User: The target is the ubiquitin-like domain-containing protein from Chenopodium quinoa.

Target sequence: MDGSSSKSTKKKGSAQGESEKKMKITVMKENTKNISYNIKRDFALERLMFDYCQNLGVDYKGFKFTYLGKQISDFDTPNLLQMEDEDVIDCWADQIGGH

Starting binder sequence: NEEDEEDPEEELMSMLELETNLMGMARLLRYVSEPLESYSPNPKESRRRFIEYTTRRMKRIIRAAKRKGWVLSESEEEVDEIVAANQ

Co-folded model of the target and the binder:
Amino acid sequence: MDGSSSKSTKKKGSAQGESEKKMKITVMKENTKNISYNIKRDFALERLMFDYCQNLGVDYKGFKFTYLGKQISDFDTPNLLQMEDEDVIDCWADQIGGH
Amino acid sequence: NEEDEEDPEEELMSMLELETNLMGMARLLRYVSEPLESYSPNPKESRRRFIEYTTRRMKRIIRAAKRKGWVLSESEEEVDEIVAANQ
């Protein structure tokens, strides 16, 4: 078997390569700029949702994010939501004066 | 929403739920050492603030568990170690 052992540099943890592929996800909000992100499929979406709010200068806790109409929670990942490359997350204001 | 404040939702969580959230956030911090390669205009500052925000939430969870007599898989000191190792 030629080269049978030399490729082992990657085979020991084959799932590693799948989880490390990055995908493009765009966050959209009405009357607001879109921001696109490259993230791994097992990366928690909270990171990009937080980044989106920070770039808008708003408090993350005041907004809600949905994918295909379903609210995204703190520990959801693209894998858990079965997202595809170039998918879109929608951002909505969550509350009005919620003290 | 500050580091010392209680989160009503977290106060209602079971030990398993607190641990699950804590482990998820710890993984986030370990992964965040990579810049968020994004088309975002300010990813570096956003990253710093995300680390700070996530650290505060993790410590809040650890303190909530402590109030209930629960010991979770990460301590506040371990959170600080994760941050230091990934900055």

Reply: All structures and binding effects here are computational predictions, with no experimental measurements behind them.

User: What does the binder edit S46A do?

Reply: The binder's Ser46, in helix 3, hydrogen-bonds to the target's Asp51. Alanine here is predicted to impair binding, so serine stays. The variant cannot be placed reliably on the target, but the likely cost is the hydroxyl that Asp51 pairs with.

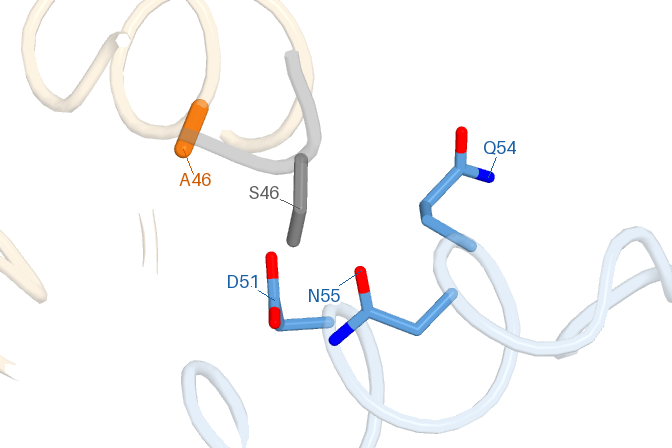
S46A beside the target's Asp51, Gln54 and Asn55, with the old side chain gray, the new one orange and target residues blue. Each close-up shows one of several predicted models, with close polar atoms joined by dashes; the description keeps to bonds found in a majority of the models.

User: What about D7E, E37S and P41D together?

Reply: All are in binder loops. Asp7 forms a salt bridge with the target's Lys61, and Pro41 rests against its Asn55. Glu37 pairs with the target's Lys22 and makes a backbone hydrogen bond to its Asn38. The modelled interaction gets weaker, and the edits are dropped. No dependable pose emerges. Losing Glu37's charge or proline's rigidity could matter, but the effects cannot be separated.

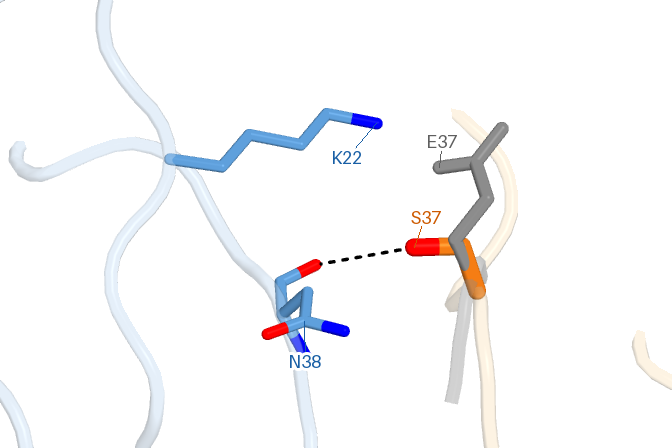
E37S with the target's Lys22 and Asn38.

User: And Y31K, F50H and Y53N?

Reply: The binder's Tyr31 lies against the target's Phe43. In helix 3, its Phe50 meets the target's Glu46, Arg47 and Phe50, while its Tyr53 meets the target's Phe50 and Tyr60. Predicted affinity is far lower, so the starting design stands. The binding geometry is uncertain. Smaller, more polar side chains may cover the target's aromatic patch poorly, though no single edit can be blamed.

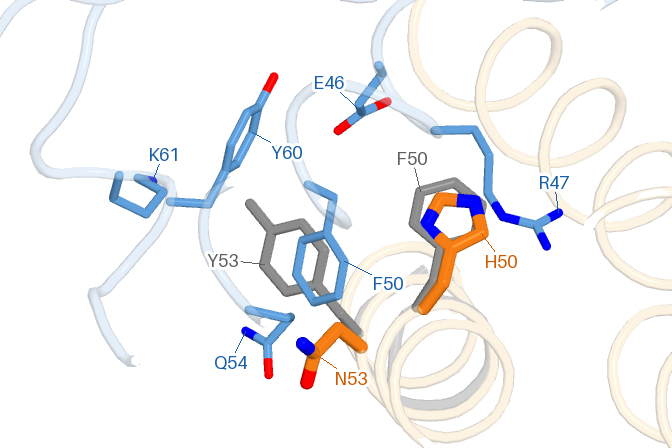
Y53N and F50H laid onto the earlier design's pose, with the target's Glu46, Arg47, Phe50, Gln54, Tyr60 and Lys61.

User: How does L28F fare?

Reply: Leu28, in the binder's helix 2, sits against the target's Ala44. The variant is predicted to bind worse and is set aside. Its placement is unresolved, but a rigid ring may be too bulky where flexible leucine fits.

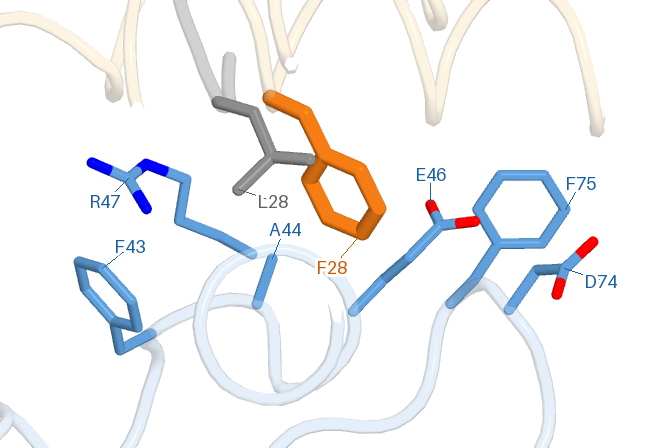
L28F among the target's Phe43, Ala44, Glu46, Arg47, Asp74 and Phe75.

User: What happens with V32D?

Reply: The binder's loop residue Val32 only grazes the target's Arg47. Aspartate is expected to reduce affinity, so valine remains. A salt bridge might seem plausible, but there is no trustworthy pose to show one. The carboxylate may be costly to shield from water, or may reshape the loop.

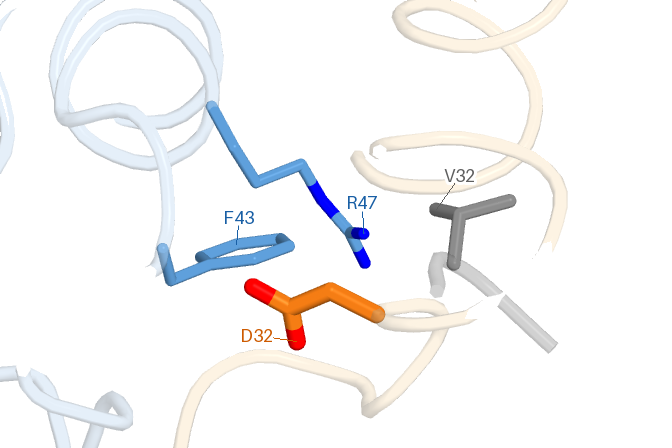
V32D laid onto the earlier design's pose, near the target's Phe43 and Arg47.

User: What does Y39N do?

Reply: The binder's Tyr39, in the same loop, leans on the target's strand residue Ser36 and hydrogen-bonds to it backbone to backbone. This edit is predicted to improve binding greatly, giving the best design so far. Asn39 only brushes the target's Ile35 and Ser36, while the binder's Leu36 gains packing against the target's Leu48. Asparagine's own contacts do not explain the gain; perhaps removing the large ring lets the loop settle better.

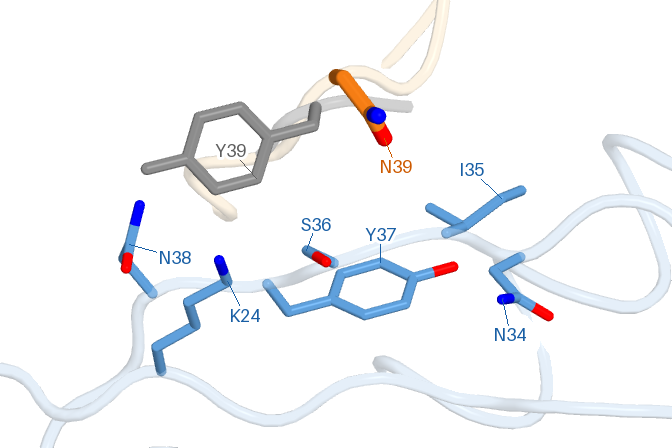
Y39N with the target's Lys24 and Asn34 through Asn38.

User: On that design, what about L28I?

Reply: The binder's Leu28 now rests against the target's Glu46 and Phe75. Predicted affinity is about the same, and leucine is retained. Isoleucine touches the target's Ala44 instead, suggesting that a similarly sized aliphatic side chain can find comparable packing.

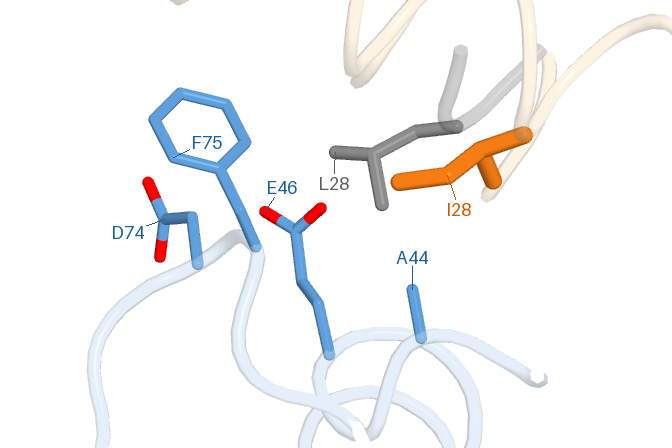
L28I with the target's Ala44, Glu46, Asp74 and Phe75.

User: And L28S with P35A and P43S?

Reply: Besides Leu28 and its packing, this changes the binder's Pro35, which lightly touches the target's Lys22 and Arg47, and its Pro43, which has no consistent target contact. The modelled interaction gets much weaker, and none of the edits is kept. No clear pose is found. Serine gives up leucine's nonpolar surface, and replacing the prolines may loosen the loop and the start of helix 3; either could contribute.

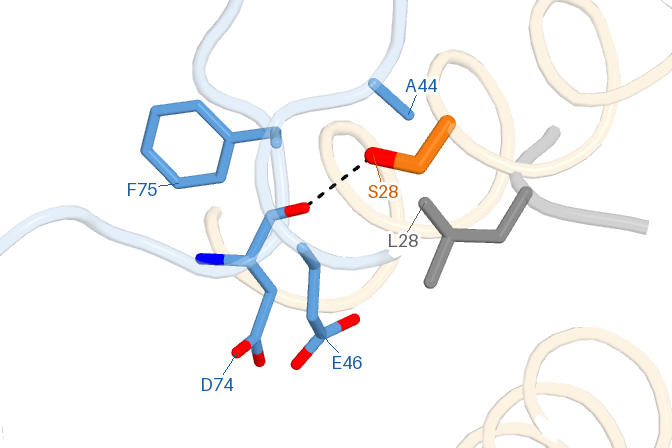
L28S with the target's Ala44, Glu46, Asp74 and Phe75.

User: What comes of P35H, R49Y and R57N?

Reply: Pro35 has only those light contacts. The binder's Arg49 lies along the target's Phe50 and Gln54, hydrogen-bonding to the latter, and its Arg57 forms salt bridges with the target's Glu46 and Asp74. The set is predicted to bind far worse and is discarded. Its pose is uncertain, though removing positive charge opposite those acidic residues is one plausible cause.

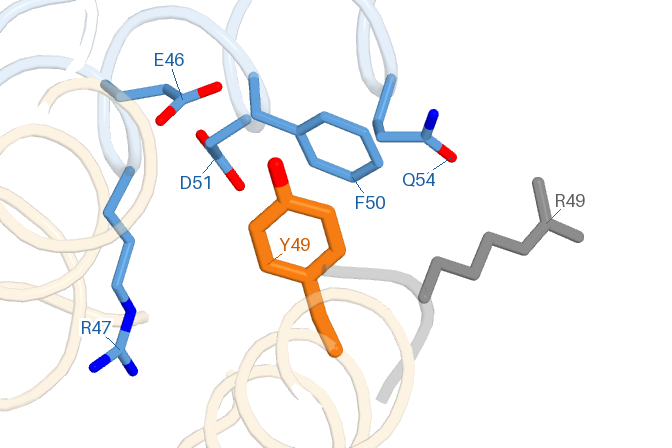
R49Y laid onto the earlier design's pose, with the target's Glu46, Arg47, Phe50, Asp51 and Gln54.

User: How about S38G, S46T and R49K?

Reply: The binder's Ser38 sits against the target's Tyr37, its Ser46 bonds to the target's Asp51, and its Arg49 meets the target's Phe50 and Gln54. Together the edits are expected to enhance affinity, and this becomes the best design so far.

Thr46 hydrogen-bonds to the target's Arg47 and Asp51 and packs against its Asp51 and Gln54. Lys49 keeps only the Phe50 contact, Gly38 skims the target's strand, and the backbone of the binder's Pro43 gains a hydrogen bond to the target's Arg47. Threonine retains the hydroxyl that alanine lacked and adds a methyl group, which may help, but this step does not isolate it.

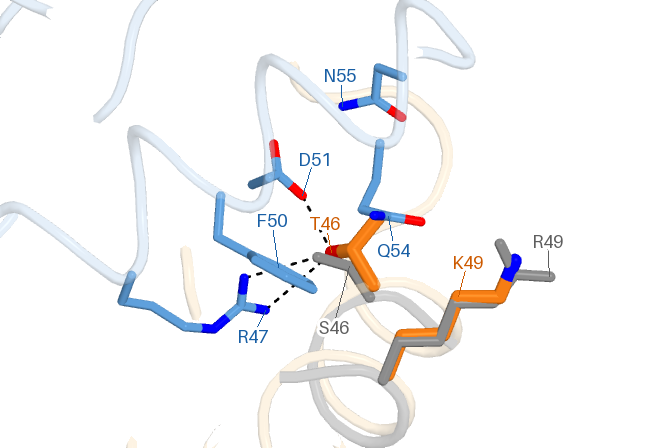
S46T and R49K with the target's Arg47, Phe50, Asp51, Gln54 and Asn55.

User: What does R57I do on its own?

Reply: The binder's Arg57 still bridges the target's Glu46 and Asp74. Isoleucine is predicted to impair binding severely, so arginine stays. Ile57 makes no lasting target contact, and the binder's Tyr31 loses its packing on the target's Asp42. This acidic patch probably needs a long, positively charged partner.

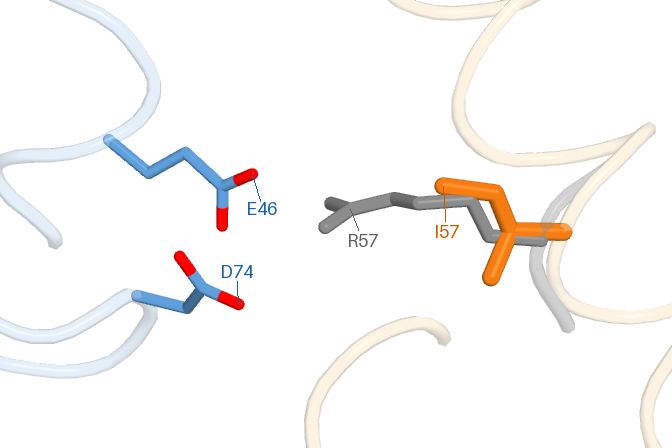
R57I with the target's Glu46 and Asp74.

User: And E37S, P43D and R57Y?

Reply: The binder's Glu37 engages the target's Lys22 and Asn38, its Pro43 backbone bonds to the target's Arg47, and its Arg57 pairs with the acidic patch. Predicted affinity is much lower, and the best design so far is unchanged. The variant has no reliable pose. Losing the charge at 57 fits the previous step, although the other edits may add to the cost.

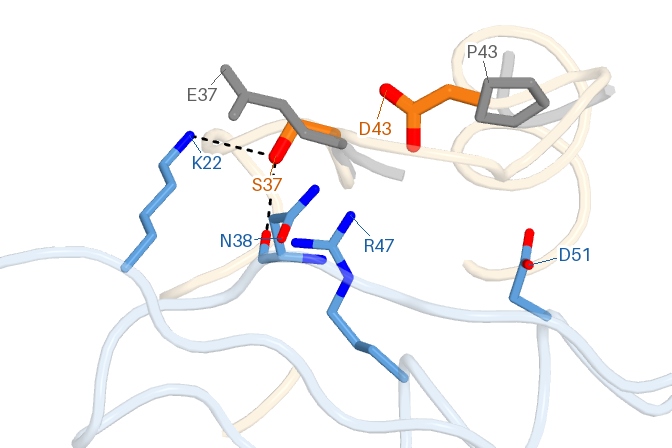
E37S and P43D with the target's Lys22, Asn38, Arg47 and Asp51.

User: What about A26V?

Reply: Ala26, in the binder's helix 2, has no persistent contact with the target. The modelled interaction is essentially unchanged, and the edit is not adopted. Valine makes no steady contact either, so its extra bulk probably has little to act on.

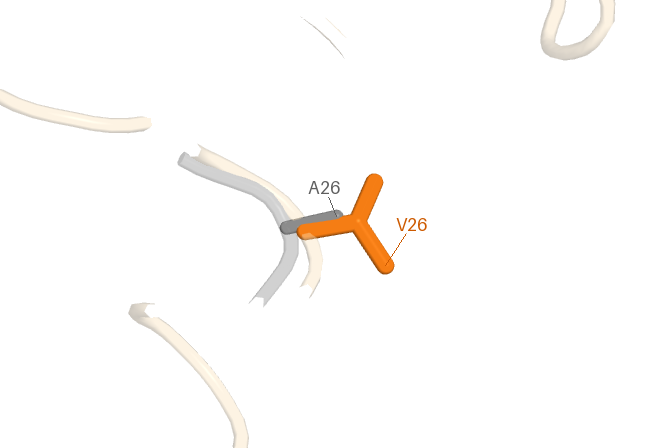
A26V, with no target residue close enough to be drawn.

User: How does L18K fare?

Reply: The binder's Leu18, also in helix 2, likewise makes no regular target contact. Lysine is expected to reduce affinity, so leucine stays. Lys18 does not engage the target, yet the binder's Leu28 loses the target's Glu46, and its Tyr31 loses the target's Asp42 and Phe43. The binder's Val32 does gain a backbone hydrogen bond to the target's Arg47. The effect seems indirect, perhaps because a charge disturbs how helix 2 sits within the binder.

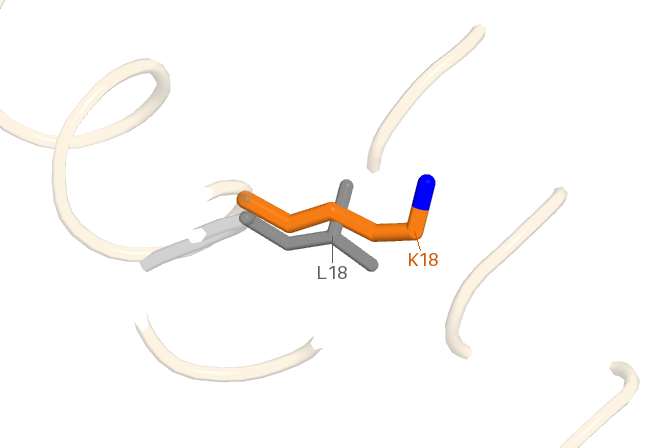
L18K, with no target residue near enough to show.

User: What happens with E9Q, R27W and G38L?

Reply: The binder's Glu9 has no stable target contact, its Arg27 just reaches the target's Asp42, and its Gly38 skims the target's Ser36, Tyr37 and Asn38. This variant is predicted to bind far worse and is left behind. With its placement unresolved, the cause is unclear, though tryptophan or leucine could crowd the interface.

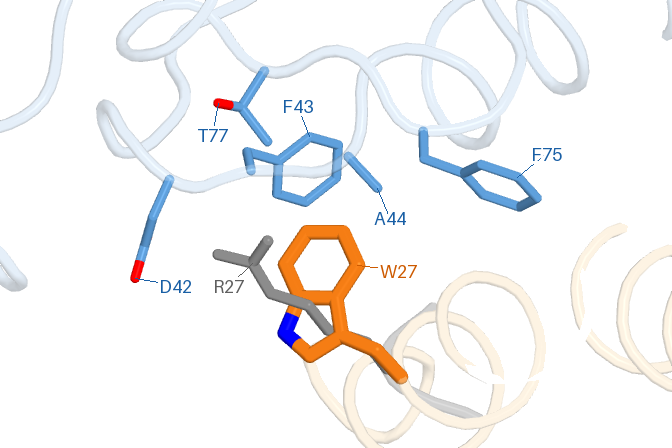
R27W with the target's Asp42, Phe43, Ala44, Phe75 and Thr77.

User: And R27K?

Reply: The binder's Arg27 has only that glancing contact with the target's Asp42. Predicted affinity is about level, and arginine is kept. Lysine preserves the charge but makes no steady contact, suggesting that the original contact contributes little.

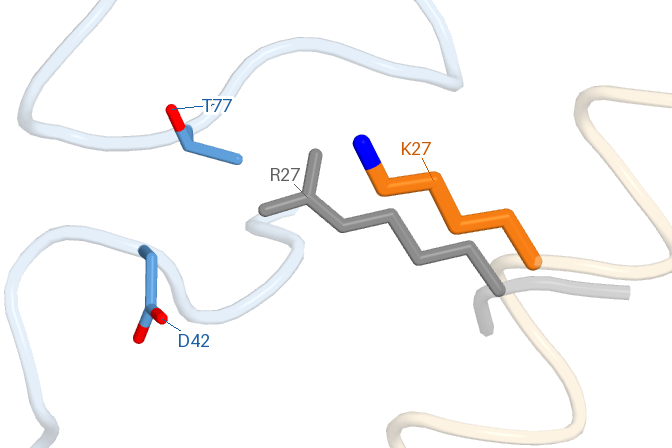
R27K with the target's Asp42 and Thr77.

User: What do M15A, Y31K and R57K do?

Reply: The binder's Met15 has no consistent target contact, its Tyr31 lies against the target's Asp42 and Phe43, and its Arg57 bridges the target's Glu46 and Asp74. The modelled interaction gets stronger, and all three edits are carried forward.

Lys31 forms a salt bridge with Asp42, Lys57 keeps the one with Asp74, and Ala15 stays out of contact. The target's Arg47 gains a hydrogen bond to the backbone of the binder's Glu34 but loses contact with the binder's Leu36 and Pro43. The binder's Leu28 also leaves the target's Glu46. Charge pairing may explain the gain, though the credit is shared. Y31K also appeared alongside F50H and Y53N, so a set's outcome need not describe each member.

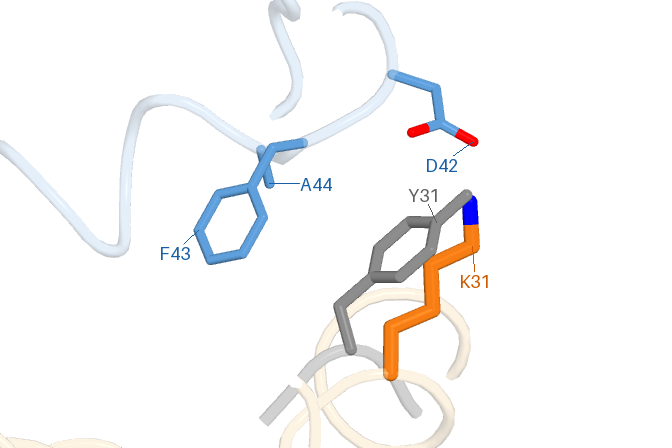
Y31K with the target's Asp42, Phe43 and Ala44.

User: Which design is best overall, and what does this target want?

Reply: The design from that step, carrying M15A, Y31K, S38G, Y39N, S46T, R49K and R57K, is predicted to bind far better than the start, with a confidently modelled interface.

Final sequence: NEEDEEDPEEELMSALELETNLMGMARLLRKVSEPLEGNSPNPKETRRKFIEYTTRKMKRIIRAAKRKGWVLSESEEEVDEIVAANQ

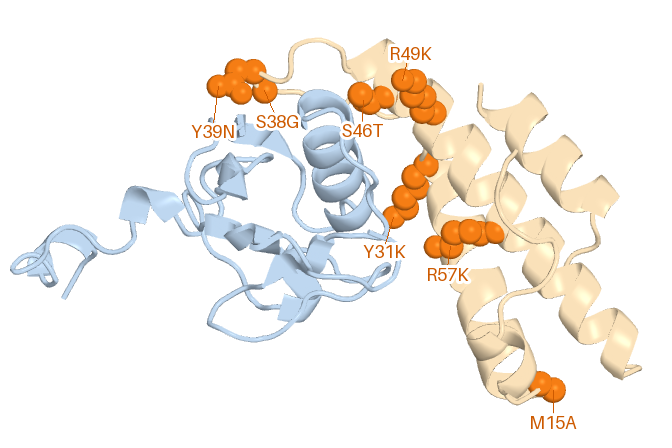
The final complex, target pale blue and binder pale orange, with side chains that differ from the start as orange spheres.

The predictions favor a long, positive side chain at binder position 57, facing the target's Asp74, and a hydroxyl at 46 for its Asp51. They favor a medium aliphatic residue at 28, where leucine joins the binder's Met25 against the target's Phe75. Lysine at 31 suits the target's Asp42, and the binder's Phe50 and Tyr53 cover the aromatic patch around the target's Phe50 and Tyr60, though these positions were only changed in groups.

In the binder's loop, the clearest preference is asparagine over tyrosine at 39, which in the final model bonds to the backbone of the target's Ser36. Nearby, the binder's Leu36 packs against the target's Tyr37, Phe43 and Leu48, its Glu37 pairs with the target's Lys22, and its Ser40 bonds to the target's Asp51 and Asn55.

The predictions argue against removing the charge at binder position 57 or the hydroxyl at 46, and against phenylalanine at 28, aspartate at 32 or lysine at 18, even though that position makes no steady contact with the target.